# Substitutions in a helical minibinder against an ECF sigma factor

The target was a Bacillota RNA polymerase sigma-70 factor of the ECF subfamily, with the sequence: MVGYIRENQTYFYRLAYQYVGDRDLAMDLVQDAVVKALQHWESLREPEAVRSWFYRILVRECLSFLRQNRRVIYLAEPPEQIQSSQESALEDREALQQAIDRLSPKLKTVVLLRFYEEMQLSEIAEITGTNLSTVKSRLYKGLKKLRESLQEG

The starting design was a 78-residue minibinder: NPNLTPGEKERHREIADEIVGIIIKLEEAALALDAIIEKLEKEGNGGNEEIIKRLREIIQVLEEKEAALIRIIKALSQ

The site comprised target residues 94–96, a stretch from Arg114 to Leu121, and a largely helical segment from Lys136 to Gly153. The binder's first helix lay mainly along that last segment, while its second faced target Arg114, Phe115, Tyr116 and Glu118. All structures and binding outcomes described here were predictions, with no experimental measurements behind them. Each variant carried one substitution in the binder and was compared with the current lead, initially the starting design.

## Lysine in place of Ser77

Ser77, at the end of the binder's second helix, only grazed target Glu94, Leu96 and Tyr116. With lysine there, the variant ranked far worse. It could not be placed reliably on the target, possibly because a long, charged side chain did not fit beside Leu96.

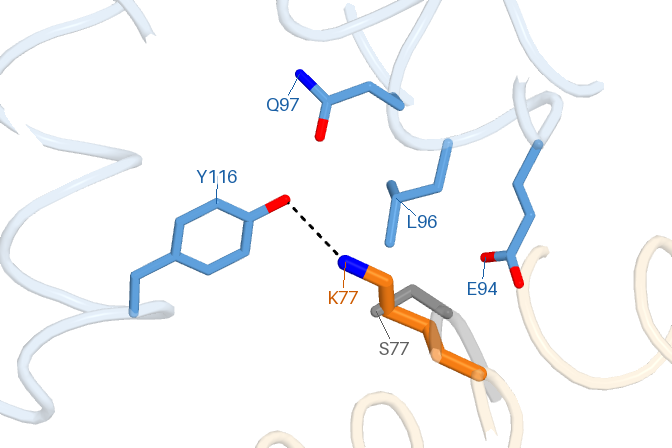
Lysine (orange) in place of binder Ser77 (gray), with target Glu94, Leu96, Gln97 and Tyr116 in blue. These views use one predicted model apiece and draw its polar contacts as dashes; the text follows the consensus of the predictions, so the two can differ.

## Threonine in place of Ala67

Threonine replaced Ala67, a second-helix residue in marginal contact with target Arg114. Predicted affinity was higher, and the variant became the current lead. Thr67 formed a hydrogen bond to Arg114, while binder Lys74 gained one to the backbone of target Phe115 and stopped packing against Glu118. The somewhat larger side chain probably bridged a gap that alanine left open.

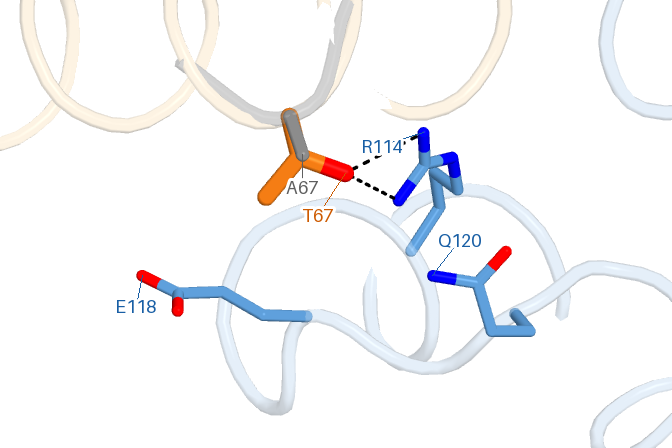
Threonine in place of binder Ala67, with target Arg114, Glu118 and Gln120.

## Glutamine in place of Gly21

In the first helix, Gly21 lay just within reach of target Arg147. Substituting glutamine made the design rank far worse. No dependable binding arrangement emerged, suggesting that the two chains approached too closely here to admit a long side chain.

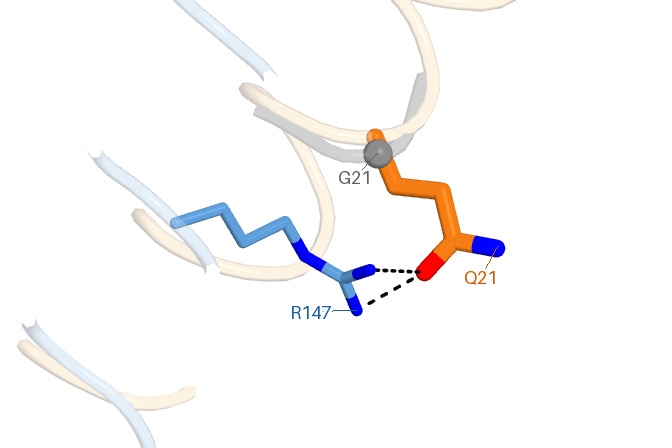
Glutamine in place of binder Gly21, beside target Arg147.

## Glutamine in place of Arg71

Arg71 of the second helix rested against target Glu118 and formed a salt bridge with it. The modelled interface deteriorated when glutamine took its place. Gln71 still made a hydrogen bond to Glu118, but a neutral amide was presumably a poorer partner for the carboxylate than a positive charge.

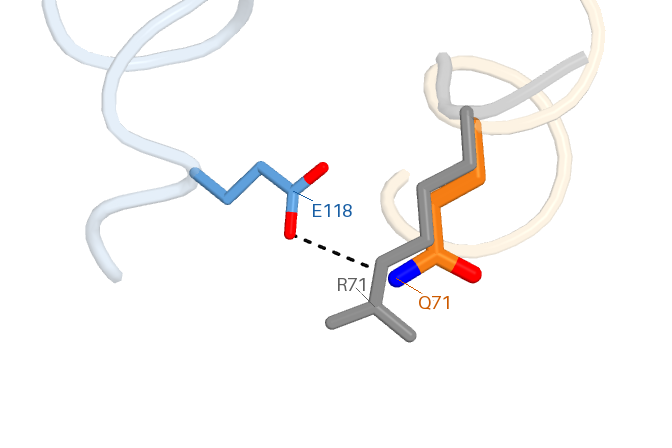
Glutamine in place of binder Arg71, beside target Glu118.

## Glutamine in place of Lys74

One turn further along, Lys74 donated hydrogen bonds to the backbone of target Phe115 and Tyr116, lay against Tyr116 and paired with Glu118. Glutamine at this position gave lower predicted affinity. Only the packing against Tyr116 survived, so the loss of the charged amino group and its polar contacts was the likely cause.

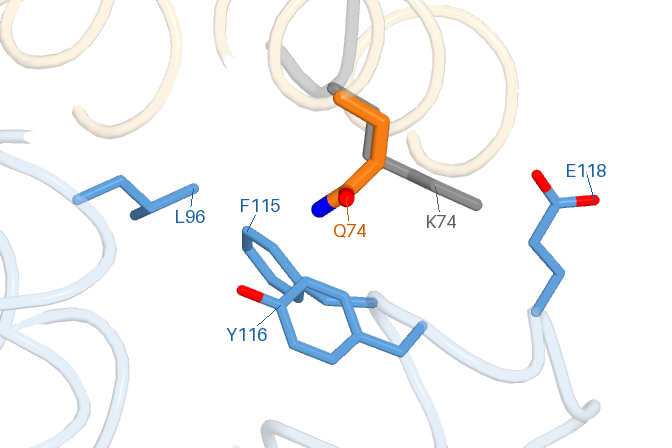
Glutamine in place of binder Lys74, with target Leu96, Phe115, Tyr116 and Glu118.

## Valine in place of Asp17

Asp17, in the first helix, packed against target Arg147 and Gln151, with hydrogen bonds to both and a salt bridge to the arginine. The valine variant ranked far better and took over as the current lead, retaining Thr67.

Val17 sat against target Leu150 and Gln151, and binder Arg13 gained a hydrogen bond to the Gln151 backbone. A carboxylate must shed water to enter an interface, and next to the nonpolar Leu150 that cost may have outweighed the aspartate's polar contacts.

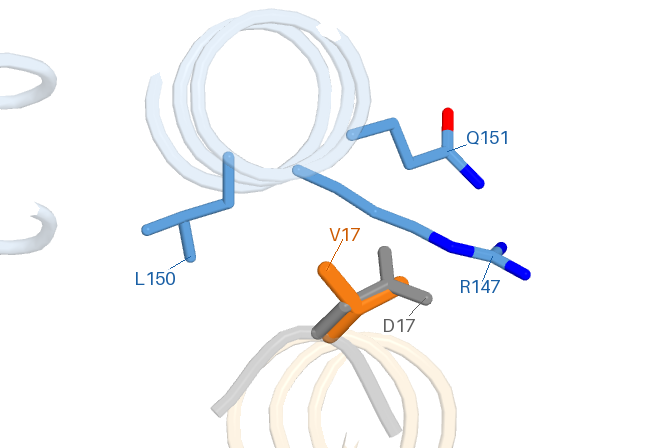
Valine in place of binder Asp17, with target Arg147, Leu150 and Gln151.

## Arginine in place of Glu28

Arginine reversed the charge of Glu28, a first-helix residue that both packed against target Tyr140 and hydrogen-bonded to it. Predicted affinity was lower. Arg28 kept the packing without the hydrogen bond, consistent with the tyrosine hydroxyl preferring an acceptor at this position.

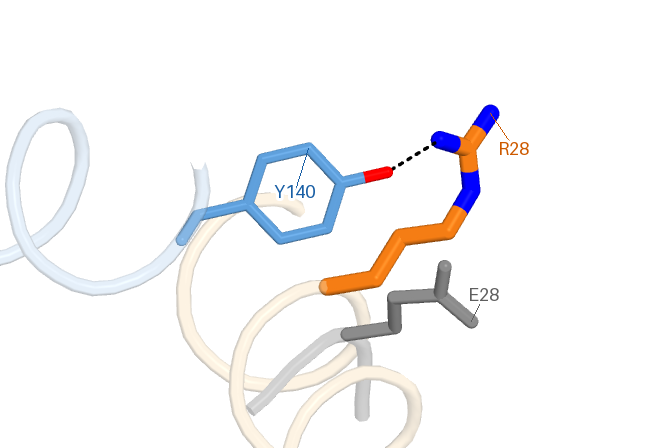
Arginine in place of binder Glu28, beside target Tyr140.

## Arginine in place of Lys74

In the current lead, Lys74 bonded to the backbone of target Phe115 and Tyr116, leaned on Phe115 and paired with Glu118. Exchanging it for arginine left the ranking essentially unchanged, and lysine was retained. Arg74 preserved the salt bridge and the Phe115 hydrogen bond while packing against Tyr116. Set beside the glutamine variant, this suggested that positive charge mattered more than exact shape.

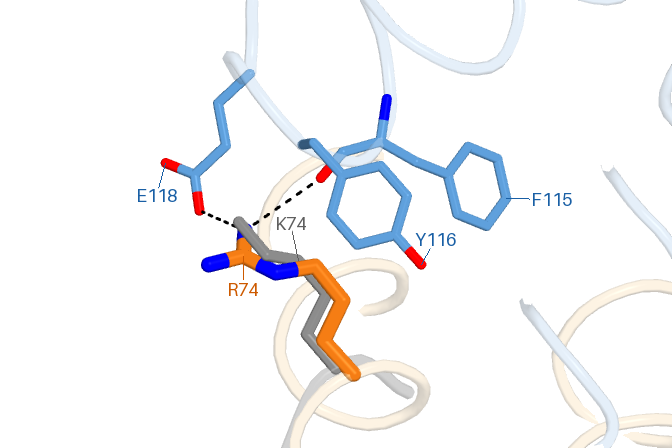
Arginine in place of binder Lys74, with target Phe115, Tyr116 and Glu118.

## Lysine in place of Ile23

Ile23 of the first helix made a hydrophobic contact with target Leu143. A lysine here ranked far worse, and the position of the binder became uncertain. The substitution probably forced a charge into nonpolar surroundings, close to the already positive target Arg114.

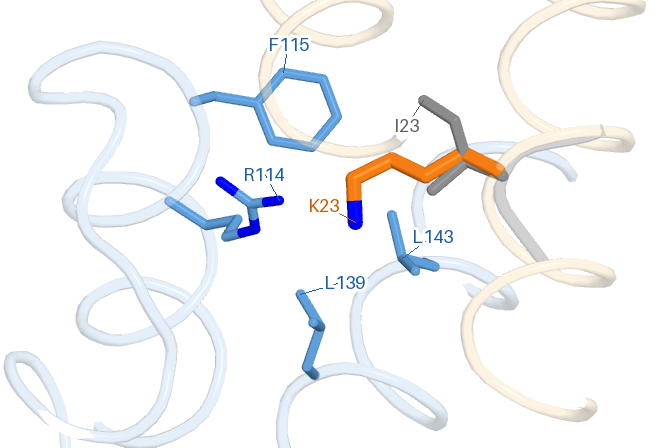
Lysine in place of binder Ile23, superimposed on the earlier design's pose, with target Arg114, Phe115, Leu139 and Leu143.

## Serine in place of Thr67

Thr67 hydrogen-bonded to target Arg114 and packed against Glu118, and substituting serine removed only its methyl group. The modelled interface deteriorated sharply. Ser67 kept the hydrogen bond but lost the packing, and binder Arg13 lost its bond to the backbone of target Gln151. Since both alanine and serine ranked below threonine, its advantage seemed to require the branched shape, with a hydroxyl alone insufficient.

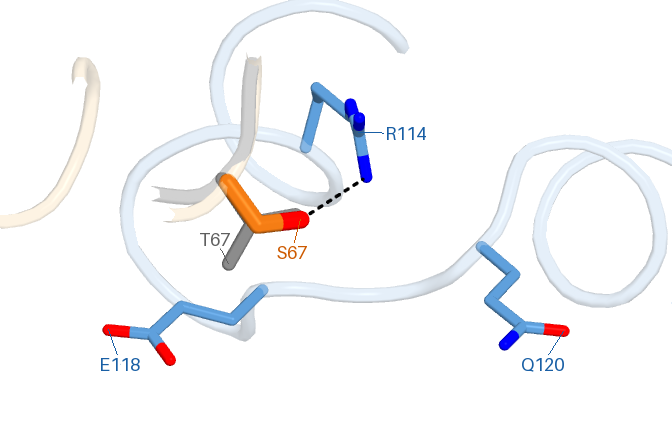
Serine in place of binder Thr67, with target Arg114, Glu118 and Gln120.

## Glutamine in place of Asp34

Further along the first helix, Asp34 formed a salt bridge with target Lys136. The glutamine variant ranked worse. A neutral hydrogen bond replaced the ion pair, which plausibly explained the decline, although the distant bond between binder Arg13 and target Gln151 also disappeared.

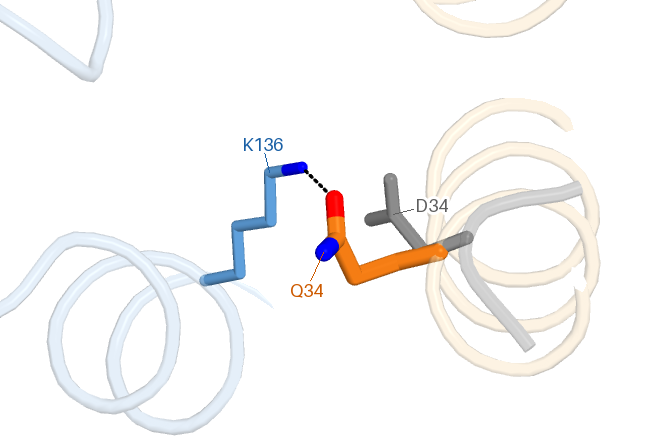
Glutamine in place of binder Asp34, beside target Lys136.

## Serine in place of Gln60

Gln60, in the second helix, merely brushed target Gln120. Shortening it to serine made no appreciable difference to predicted affinity, and the substitution was not kept. Ser60 had no persistent contact with the target, so the position appeared to be peripheral.

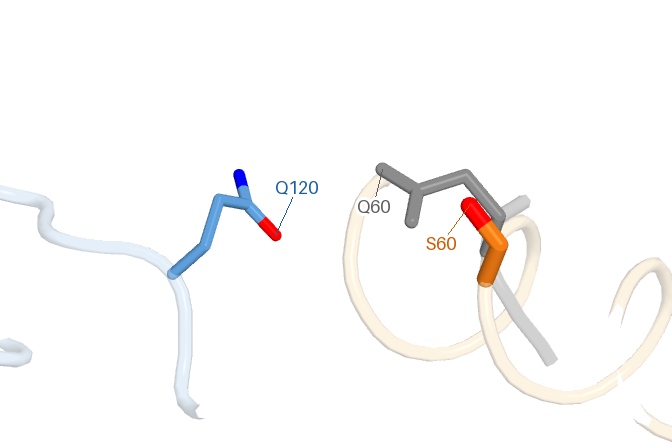
Serine in place of binder Gln60, with target Gln120.

## Tyrosine in place of Glu28

This variant put an aromatic ring where Glu28 had packed against and hydrogen-bonded to target Tyr140. Predicted affinity was much lower. Tyr28 touched Tyr140 without bonding to it, and new packing between binder Val17 and target Arg147 did not compensate. Both replacements of Glu28 thus pointed to the value of its hydrogen bond, though the contacts did not explain why tyrosine cost more.

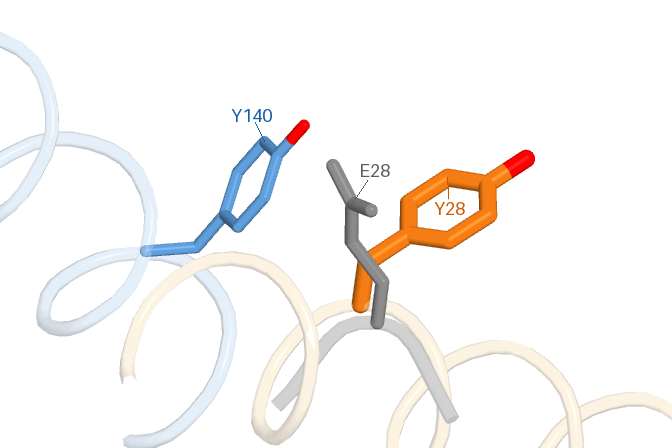
Tyrosine in place of binder Glu28, beside target Tyr140.

## Phenylalanine in place of Ile70

Ile70 projected from the second helix onto target Arg114 and Phe115. With phenylalanine the modelled interface improved, and this variant, still carrying Val17 and Thr67, became the current lead.

Phe70 contacted target Phe115, Tyr116 and Leu146, and binder Glu66 gained packing against Phe115. The ring probably filled this hydrophobic recess more completely. That apparently outweighed the loss of packing by binder Glu63 against target Leu121 and by binder Arg71 against target Glu118, as well as the salt bridge from binder Lys74 to Glu118.

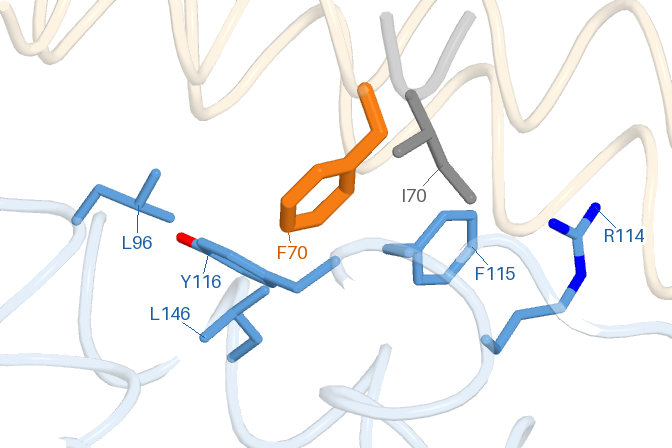
Phenylalanine in place of binder Ile70, with target Leu96, Arg114, Phe115, Tyr116 and Leu146.

## Tyrosine in place of Phe70

Tyrosine added a hydroxyl to the ring lying among target Phe115, Tyr116 and Leu146. The variant ranked about level with the current lead, which kept phenylalanine. Tyr70 reproduced the packing and added a hydrogen bond to Tyr116, whose benefit may have been offset by the cost of burying a polar group.

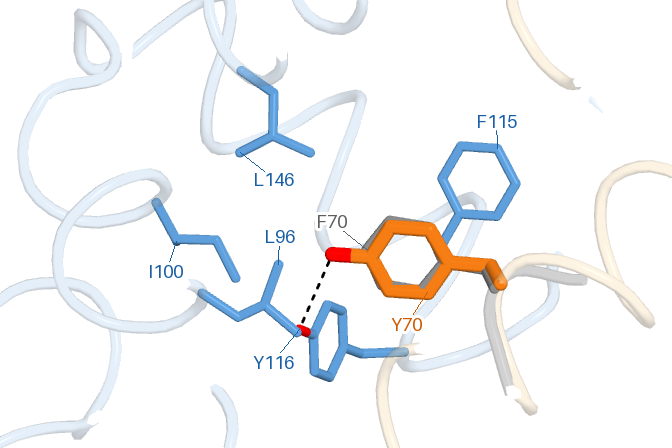
Tyrosine in place of binder Phe70, with target Leu96, Ile100, Phe115, Tyr116 and Leu146.

## Tryptophan in place of Glu66

Glu66 of the second helix formed a salt bridge with target Arg114 and lay against Phe115. Introducing tryptophan lowered predicted affinity. Trp66 packed against target Arg114, Phe115 and Leu139, while binder Val20 and Glu27 gained contacts with target Leu143 and Tyr140, respectively. The added packing seemingly could not repay the lost charge pairing.

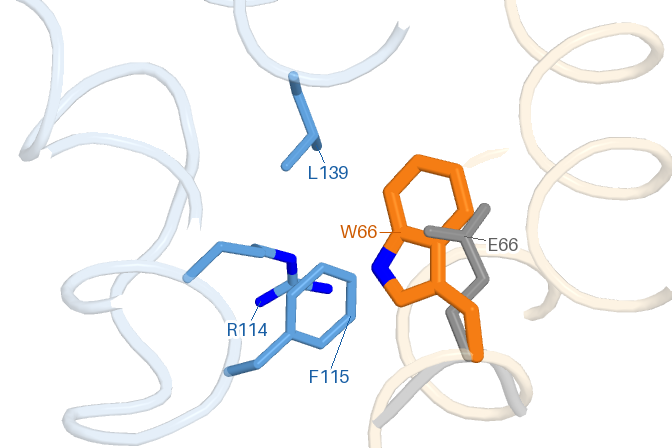
Tryptophan in place of binder Glu66, with target Arg114, Phe115 and Leu139.

## Serine in place of Val17

Serine replaced Val17, which rested against target Leu150 and Gln151. Predicted affinity stayed about the same, and valine remained in the current lead. Ser17 only skimmed target Arg147, Leu150 and Gln151, while binder Asn1 gained a backbone hydrogen bond with target Glu94. The earlier gain at position 17 therefore probably owed more to removing aspartate than to valine's packing.

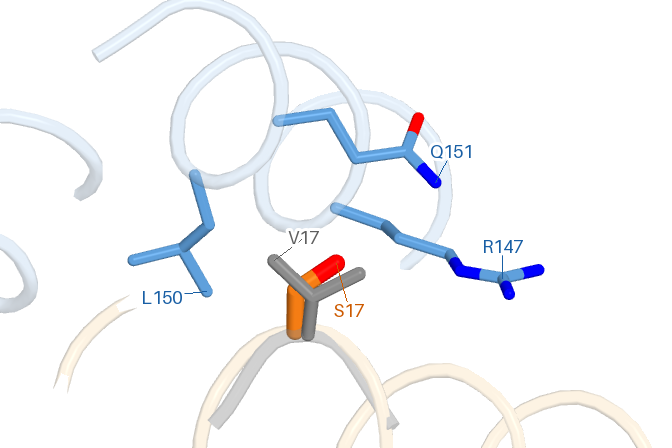
Serine in place of binder Val17, with target Arg147, Leu150 and Gln151.

## Valine in place of Phe70

Substituting valine removed the ring through which Phe70 reached target Phe115, Tyr116 and Leu146. The modelled interface deteriorated greatly. Val70 touched only Phe115, supporting the inference from isoleucine and the two aromatic residues that this recess favored a large side chain.

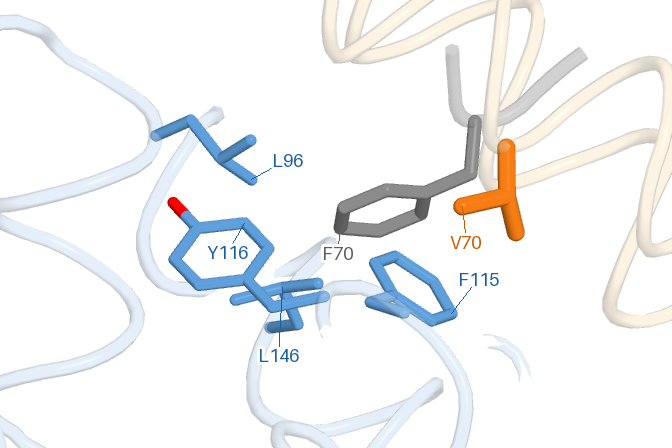
Valine in place of binder Phe70, with target Leu96, Phe115, Tyr116 and Leu146.

## Tyrosine in place of Leu31

Leu31, in the first helix, lay against target Lys136. The tyrosine variant ranked much the same and was not adopted. Tyr31 made no lasting contact with the target, implying that the leucine's packing had contributed little.

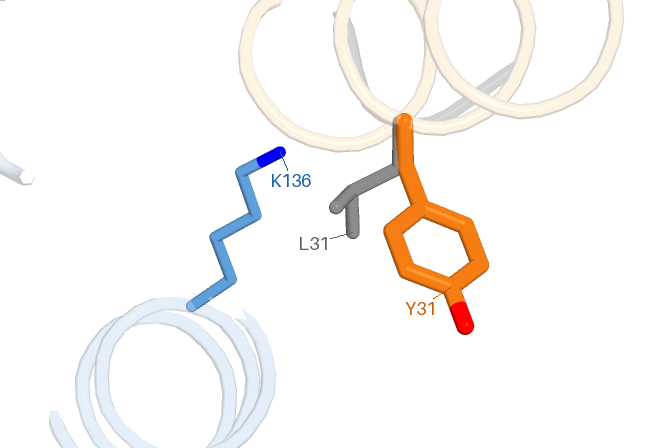
Tyrosine in place of binder Leu31, with target Lys136.

## The design carrying Val17, Thr67 and Phe70

The best design overall combined valine in place of Asp17, threonine in place of Ala67 and phenylalanine in place of Ile70. It ranked far better than the starting design, and its interface was predicted with confidence.

Its sequence was: NPNLTPGEKERHREIAVEIVGIIIKLEEAALALDAIIEKLEKEGNGGNEEIIKRLREIIQVLEEKETALFRIIKALSQ

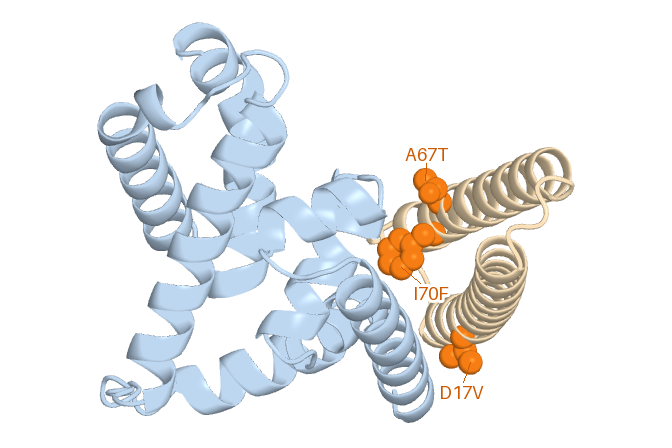
The whole final complex, with the target in pale blue, the binder in pale orange and the side chains that differ from the start as orange spheres.

## What the predictions favored

On the binder's second helix, the predictions favored phenylalanine or tyrosine at position 70, reaching target Phe115, Tyr116 and Leu146, and threonine at 67, between target Arg114 and Glu118. Around these they favored charged residues: glutamate at 66 for target Arg114, arginine at 71 for target Glu118, and lysine or arginine at 74 for the backbone of target Phe115.

On the first helix, they favored hydrophobic isoleucine at 23 against target Leu143, glutamate at 28 as a hydrogen-bond partner for target Tyr140, and aspartate at 34 opposite target Lys136. Position 17 was best served by a small, uncharged residue, even though aspartate could form a salt bridge there. Binder positions 31 and 60 each tolerated the one substitution tried.

The predictions argued against long side chains at binder positions 21 and 77, a charge at 23, smaller residues at 67 and 70, and exchanging the glutamates at 28 and 66 for aromatic bulk.